Scientist: The target is a bacterial valyl-tRNA synthetase: MEINSVIPPGRRMIDGYPPGGFRVAGTLYEGPMLIWPEGEAPWSLDRIEDLALAHLDPVRRIDPPVEVLLIGCGPRMVLLPSALRRQIREAGIGMDAMDTGAACRTYNVLISEGRRAAAALIPV

The starting nanobody, numbered sequentially, is: EVQLVESGGGLVQPGRSLTLSCAASGFRFDYYAMGWYRQAPGKQRELVAAIDVGGTEYADSVKGRFTISRDNAKNSIYLQMNSLRPEDTALYYCAAGFGFDNWFYWGQGTQVTVSS

Structure prediction before any mutation:
């Protein structure tokens, strides 16, 4: 499979998602990760079931803003409570939740299409 | 050059059926959620149906009568509308995005008029 698109220099892509971590620009990052076009950082959430709005404060600080947040729930998709989804929307964050593999691949597609996306990922 | 092009609208009698199509181009279709919205004169735009890899969602007013479907090989979605009512009269829009409420792209719409 080949994606032909223009990617601005320095935009972060996810190279792989081995058990327990993520590979970005040749570097292996262990544990939960937040990634956006300009960088990556440890994500302060250990278990997807504990997700609260405060865990997404770093996403709100990304400049320029992202158009969508992808939440990678781990090996399988987890249904987020509707109250939490409303809180996230009301905070100005458009989001979609999926299994982590799907989130990684979708993040890369959005970046390759020139979109600004972030991914908040629980490792598999 | 993202394009979403709706077709299949028209004038139909109450109780009849109609199929809408939306052809998509310019983005990685397989990765997107797709949806149908409608807007009647003087009303707000409302979700009719949406579909992604996880399933489908329907407005209560169309459940059991309308069916959304998706053909990734043709980069298209469809809306089968059965048992049409005058209340279904609206401009119908195709949309692409994520989470069934984050829509990046919209079509121009196709008119459906249900009248005797």
């Amino acid at each position: 499979m080949e994606i032909n698109s223009v990617i601005p220099p320095g935009r972060r892509m996810i190279d792989g998602y081995p058990p327990g971590g993520f590979r970005v620009a040749g570097t292996l990052y262990e544990g939960p990760m937040l990634i956006w076009p300009e960088g990556e950082a440890p994500w302060s959430l250990d278990r997807i079931e504990d997700l609260a709005l405060a865990h997404l404060d770093p996403v709100r600080r990304i400049d320029p803003p992202v158009e969508v947040l992808l939440i990678g729930c781990g090996p399988r998709m987890v249904l987020l409570p509707s109250a939490l989804r409303r809180q996230i929307r009301e905070a100005g964050i458009g989001m979609d939740a999926m299994d982590t593999g799907a989130a990684c691949r979708t993040y890369n597609v959005l970046i390759s299409e020139g979109r600004r996306a972030a991914a908040a990922l629980i490792p598999v | 050059e993202v394009q979403l092009v709706e077709s299949g609208g028209g004038l139909v009698q109450p109780g009849r059926s109609l199929t809408l199509s939306c052809a998509a181009s310019g983005f990685r279709f397989d990765y997107y959620a797709m949806g149908w919205y409608r807007q009647a004169p003087g009303k707000q735009r409302e979700l009719v149906a949406a579909i992604d890899v996880g399933g489908t969602e329907y407005a209560d007013s169309v459940k059991g009568r309308f069916t959304i479907s998706r053909d990734n090989a043709k980069n298209s979605i469809y809306l089968q509308m059965n048992s049409l009512r005058p209340e279904d009269t609206a401009l119908y829009y195709c949309a692409a995005g994520f989470g069934f409420d984050n829509w990046f792209y919209w079509g121009q719409g196709t008119q459906v008029t249900v009248s005797s």

Colleague: All structures and outcomes here are computed predictions, with no experimental check.

Scientist: Is the nanobody's G54R mutant expected to keep, gain or lose binding?

Colleague: It is likely to gain a great deal. Glycine at this CDR2 position makes no steady contact. Arginine forms a salt bridge with target D96, hydrogen bonds to the backbone of target A97 and rests against target M77. Its positive charge may also ease the repulsion between target D96 and the binder's nearby D52. G54R becomes the reference.

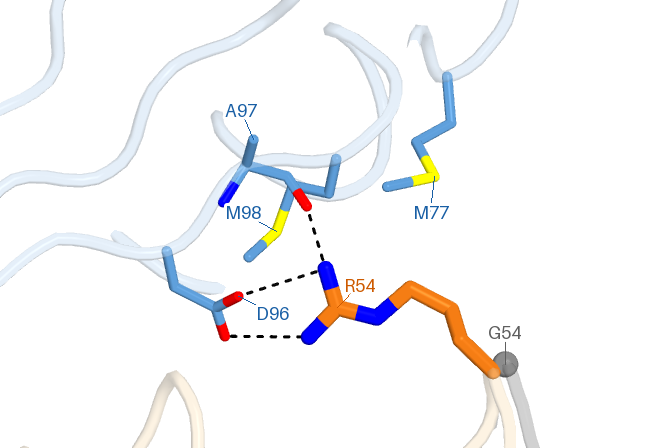
G54R is shown by target M77, D96, A97 and M98, with the old side chain gray, the new one orange and target residues blue. In every panel, a dashed line is a polar contact in that particular model; the discussion ignores those that don't recur across predictions.

Scientist: Does binding go down after R28A?

Colleague: No, it is predicted to stay about level. This CDR1 residue loses its packing against target V109 but keeps its hydrogen bond to target E113, which uses the binder's backbone and so needs no arginine. Elsewhere, binder N102 gains a hydrogen bond to the backbone of target E67. With no clear advantage, the reference stays as it is.

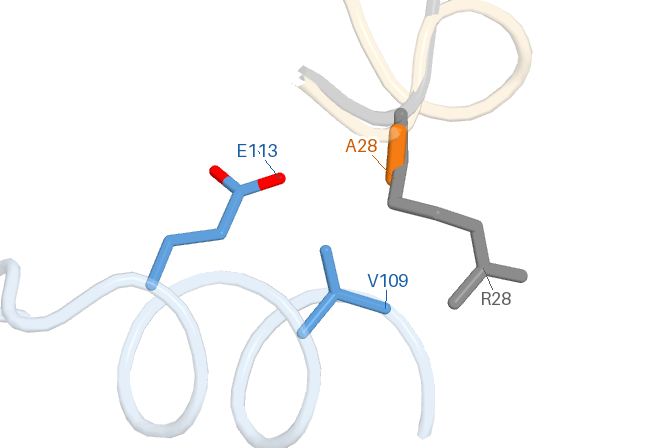
R28A is shown beside target V109 and E113.

Scientist: What would you expect D101R to do to binding strength?

Colleague: Probably weaken it severely. In the reference, D101 in CDR3 only grazes target R89 and M95, though it forms a salt bridge with R89 in the starting design. The arginine mutant cannot be placed reliably on the target. Bringing a positive charge up to R89 plausibly causes repulsion, and D101 stays.

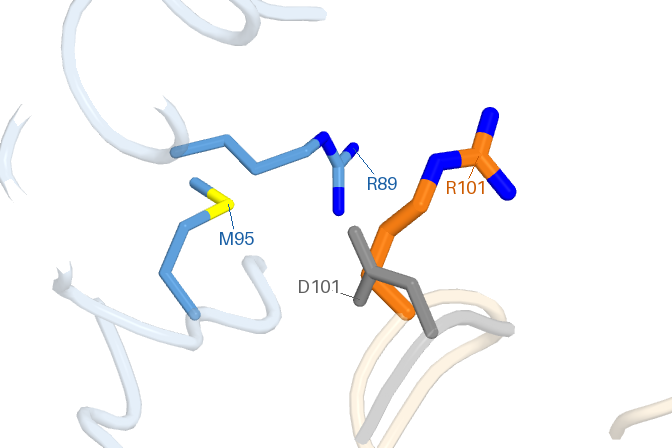
D101R is laid onto the reference pose near target R89 and M95.

Scientist: Before I put Y31L on the order sheet, does it hurt binding?

Colleague: Yes, predicted binding suffers badly. Y31 in CDR1 lies across the target's helical residues R105, T106 and V109, while leucine reaches only V109. The broad, flat ring seems to cover a stretch of helix that a shorter, branched side chain cannot. The reference keeps tyrosine.

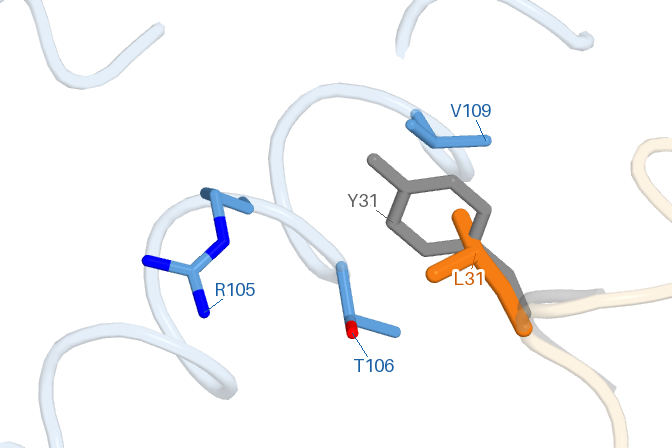
Y31L is shown against target R105, T106 and V109.

Scientist: Should Y105D keep, gain or lose binding?

Colleague: It is likely to lose a lot. Y105 in CDR3 leans on target R115, and with aspartate no dependable binding arrangement emerges. An acid might look like a natural partner for arginine, but aspartate is short and lacks the ring surface that probably matters here. Y105 is retained.

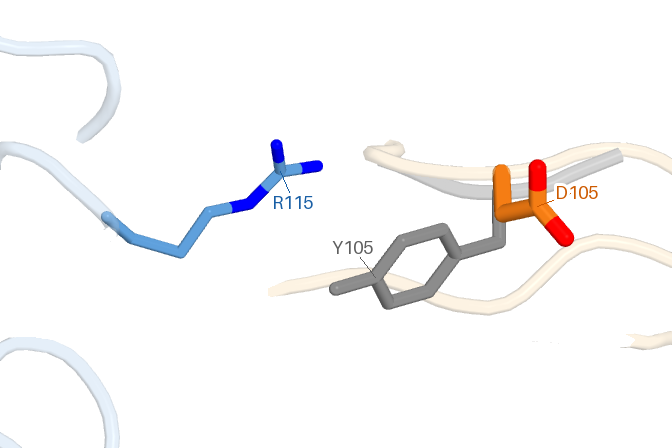
Y105D is overlaid on the reference pose beside target R115.

Scientist: After N102W, does binding drop?

Colleague: Yes, the prediction is a steep drop. N102 in CDR3 sits against target G94 and hydrogen bonds to the backbone of target M95. How the tryptophan mutant would dock is uncertain. So close to the target's main chain, there may be no room for a double ring. The reference is unchanged.

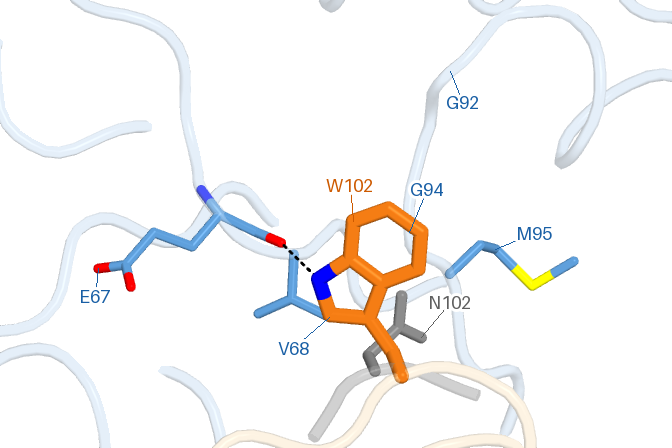
N102W is shown among target E67, V68, G92, G94 and M95.

Scientist: And what would N102T do to binding, if anything?

Colleague: Probably strengthen it. Threonine gives up the contacts with target G94 and M95 and packs against V68 on a target strand, while the backbone of binder D101 gains a hydrogen bond to target R89. A compact side chain with a methyl group suits a valine neighbour and may let the loop settle better. G54R/N102T is now the reference.

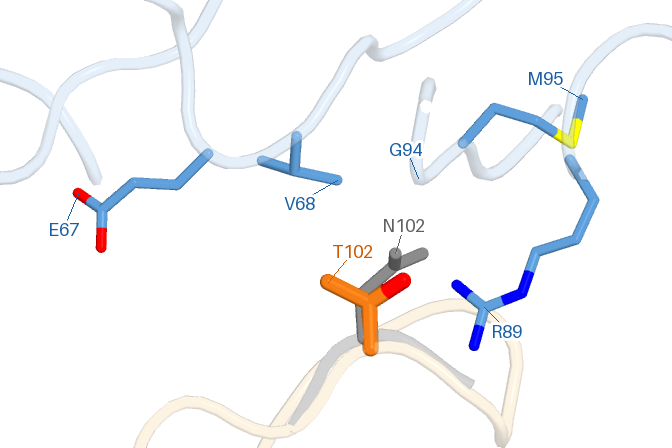
N102T is shown with target E67, V68, R89, G94 and M95.

Scientist: If I order Y32R, should I expect binding to suffer?

Colleague: Yes, it is predicted to suffer greatly. Y32 in CDR1 contacts the target's helical L110 and E113 and hydrogen bonds to that glutamate. The arginine mutant has no well-defined placement. Although arginine could in principle pair with E113, it probably replaces the ring poorly against nonpolar L110. Y32 stays.

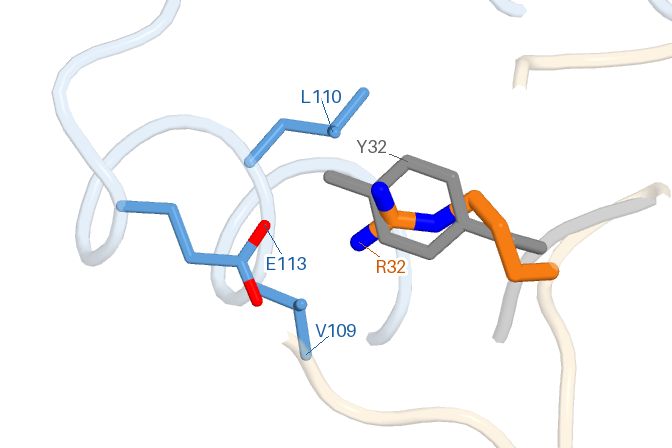
Y32R is laid onto the reference pose by target V109, L110 and E113.

Scientist: Is F98N expected to hold, gain or lose binding?

Colleague: A large loss is likely. F98 in CDR3 packs against target D96, T106 and L110, spanning strand and helix. With asparagine, the complex is no longer modelled with confidence. A small polar amide presumably cannot fill the space or supply the hydrophobic surface of the ring. F98 remains.

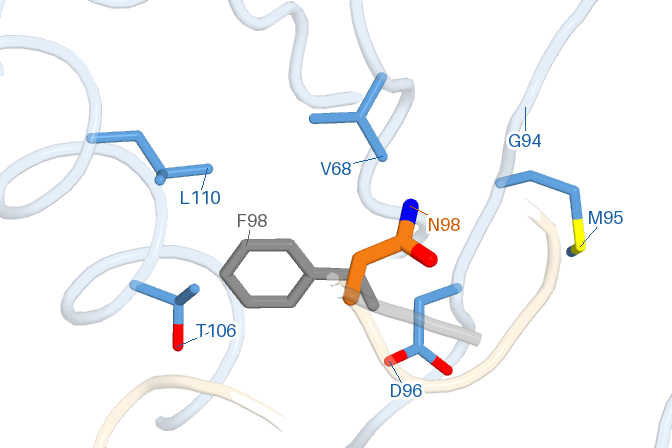
F98N is overlaid on the reference pose among target V68, G94, M95, D96, T106 and L110.

Scientist: Does binding fall with Y31P?

Colleague: Yes, computed binding falls sharply. Where tyrosine covers target R105, T106 and V109, proline only brushes the last two, and the backbone hydrogen bond from binder D101 to target R89 disappears. Besides offering less surface, proline restricts the backbone and may distort CDR1. It is not carried forward.

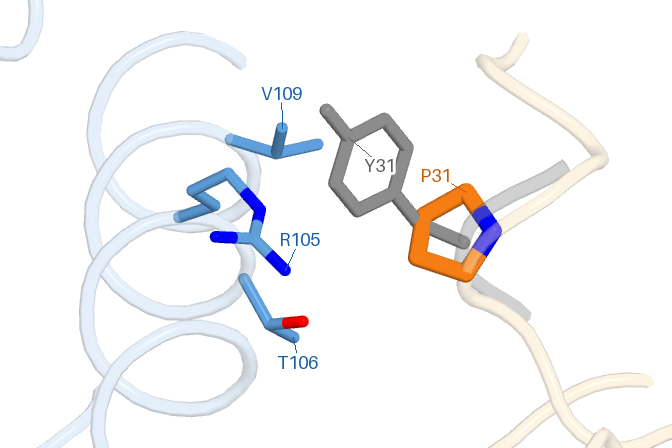
Y31P is shown beside target R105, T106 and V109.

Scientist: What do you expect from Y31L now that the binder carries T102?

Colleague: Probably weaker binding again, though the setback is smaller than before. Leucine still holds target V109 and loses R105 and T106. Binder R54 picks up packing against target M77, but that apparently does not make up for the missing ring. The reference keeps Y31.

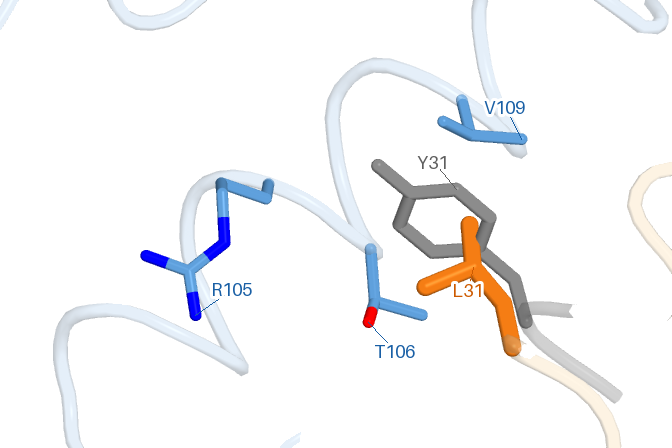
Y31L is drawn with target R105, T106 and V109.

Scientist: Before T102A goes on the order sheet, does it harm binding?

Colleague: Yes, modelled binding weakens. Alanine touches target V68 just as threonine does, but binder D101 loses its backbone hydrogen bond to target R89. This suggests that being small and reaching V68 is not enough, and that threonine's branched shape or hydroxyl helps position the loop. T102 stays.

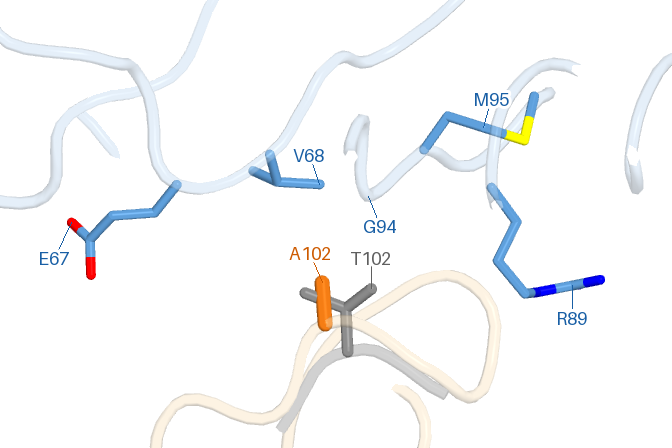
T102A is shown among target E67, V68, R89, G94 and M95.

Scientist: Would F98L keep binding, gain it or lose it?

Colleague: It is likely to lose heavily. Phenylalanine lies against target D96, T106 and L110, whereas the leucine mutant finds no reliable fit. Since both leucine and asparagine fare so poorly, hydrophobicity alone seems insufficient, and the ring's size and flatness probably count. The reference retains F98.

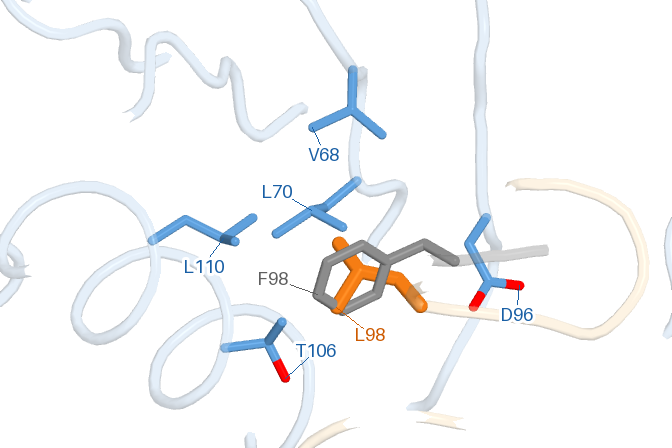
F98L is shown with target V68, L70, D96, T106 and L110.

Scientist: On the present reference, does R28A send binding down?

Colleague: No, it is predicted to go up instead. As before, alanine drops the packing against target V109 and preserves the backbone hydrogen bond to target E113. Those contacts do not explain why a mutation that is neutral alongside binder N102 helps alongside T102. R28A/G54R/N102T becomes the reference.

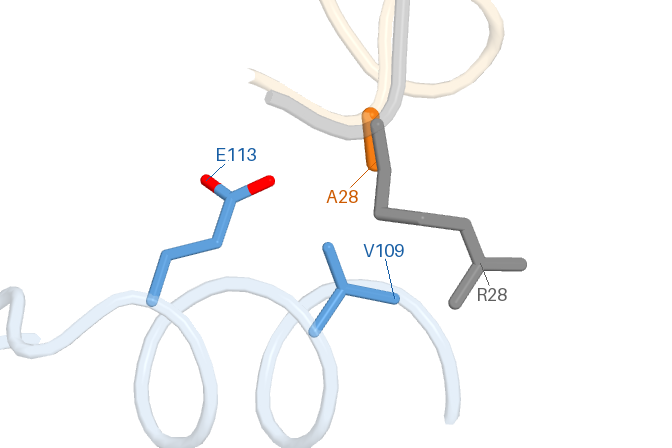
R28A is drawn next to target V109 and E113.

Scientist: What effect should F104Y have on binding strength?

Colleague: It probably weakens it greatly. F104 in CDR3 nestles among target E67, V68 and R115, and the tyrosine mutant's position on the target is unresolved. The only addition is a hydroxyl, so the ring's tip may lack room for it, or a partner to repay stripping away its water. F104 is kept.

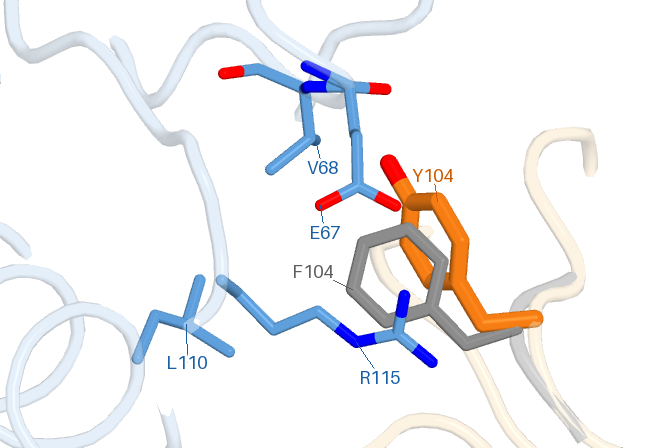
F104Y is laid onto the reference pose near target E67, V68, L110 and R115.

Scientist: Suppose I order F27Y. Does it hurt binding?

Colleague: Yes, expected binding suffers severely. F27 in CDR1 hardly meets target E113, yet the tyrosine mutant cannot be docked with any certainty. So faint a contact does not explain the result. Perhaps phenylalanine supports the shape of the loop carrying binder Y31 and Y32. F27 stays.

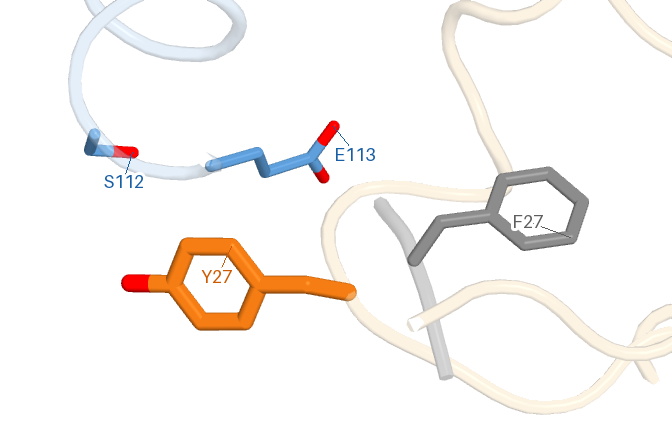
F27Y is overlaid on the reference pose beside target S112 and E113.

Scientist: Is R54G expected to keep, gain or lose binding?

Colleague: It is likely to lose binding. Returning to glycine removes the salt bridge with target D96 and the hydrogen bond to the backbone of target A97, leaving no lasting contact. Arginine thus appears useful in this background too, and the reference keeps it.

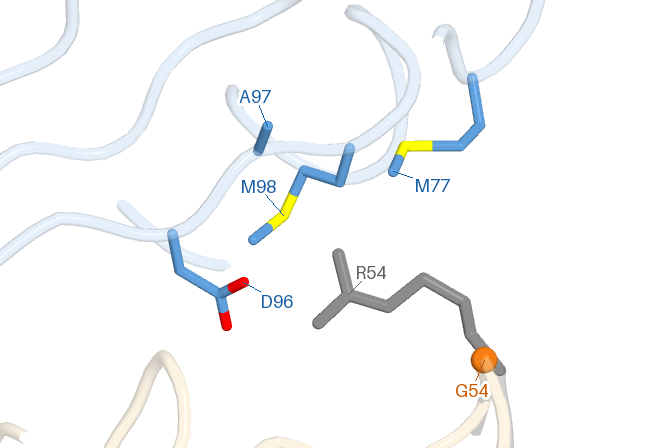
R54G is shown with target M77, D96, A97 and M98.

Scientist: Which design comes out best overall?

Colleague: R28A/G54R/N102T, which is predicted to bind far better than the start and has a confidently modelled interface. Its sequence is: EVQLVESGGGLVQPGRSLTLSCAASGFAFDYYAMGWYRQAPGKQRELVAAIDVRGTEYADSVKGRFTISRDNAKNSIYLQMNSLRPEDTALYYCAAGFGFDTWFYWGQGTQVTVSS

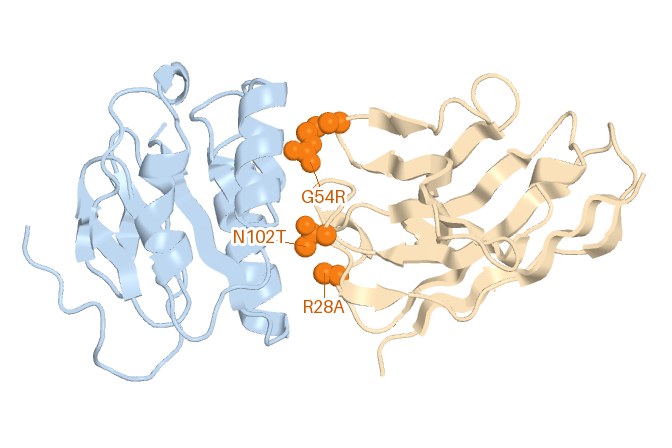
The whole final complex is shown with the target pale blue, the binder pale orange and the side chains that differ from the start as orange spheres.

Scientist: So what does this target want from a binder?

Colleague: The predictions favor aromatic rings at two patches. Binder Y31, Y32 and F98 cover the target's helical R105, T106, V109, L110 and E113, while binder F104 and Y105 cover target E67, V68 and R115. They also favor complementary charges, with binder R54 facing target D96 and binder D101 facing target R89. Threonine does best of the residues tried at binder position 102, against target V68, and alanine suffices at position 28, where the backbone makes the hydrogen bond.

They argue against swapping those rings for aliphatic, polar or charged side chains, placing a positive charge at binder position 101, putting something as bulky as tryptophan at 102, or leaving glycine at 54. Even an added hydroxyl on binder F27 or F104 is predicted to be costly, so both are best kept as phenylalanine.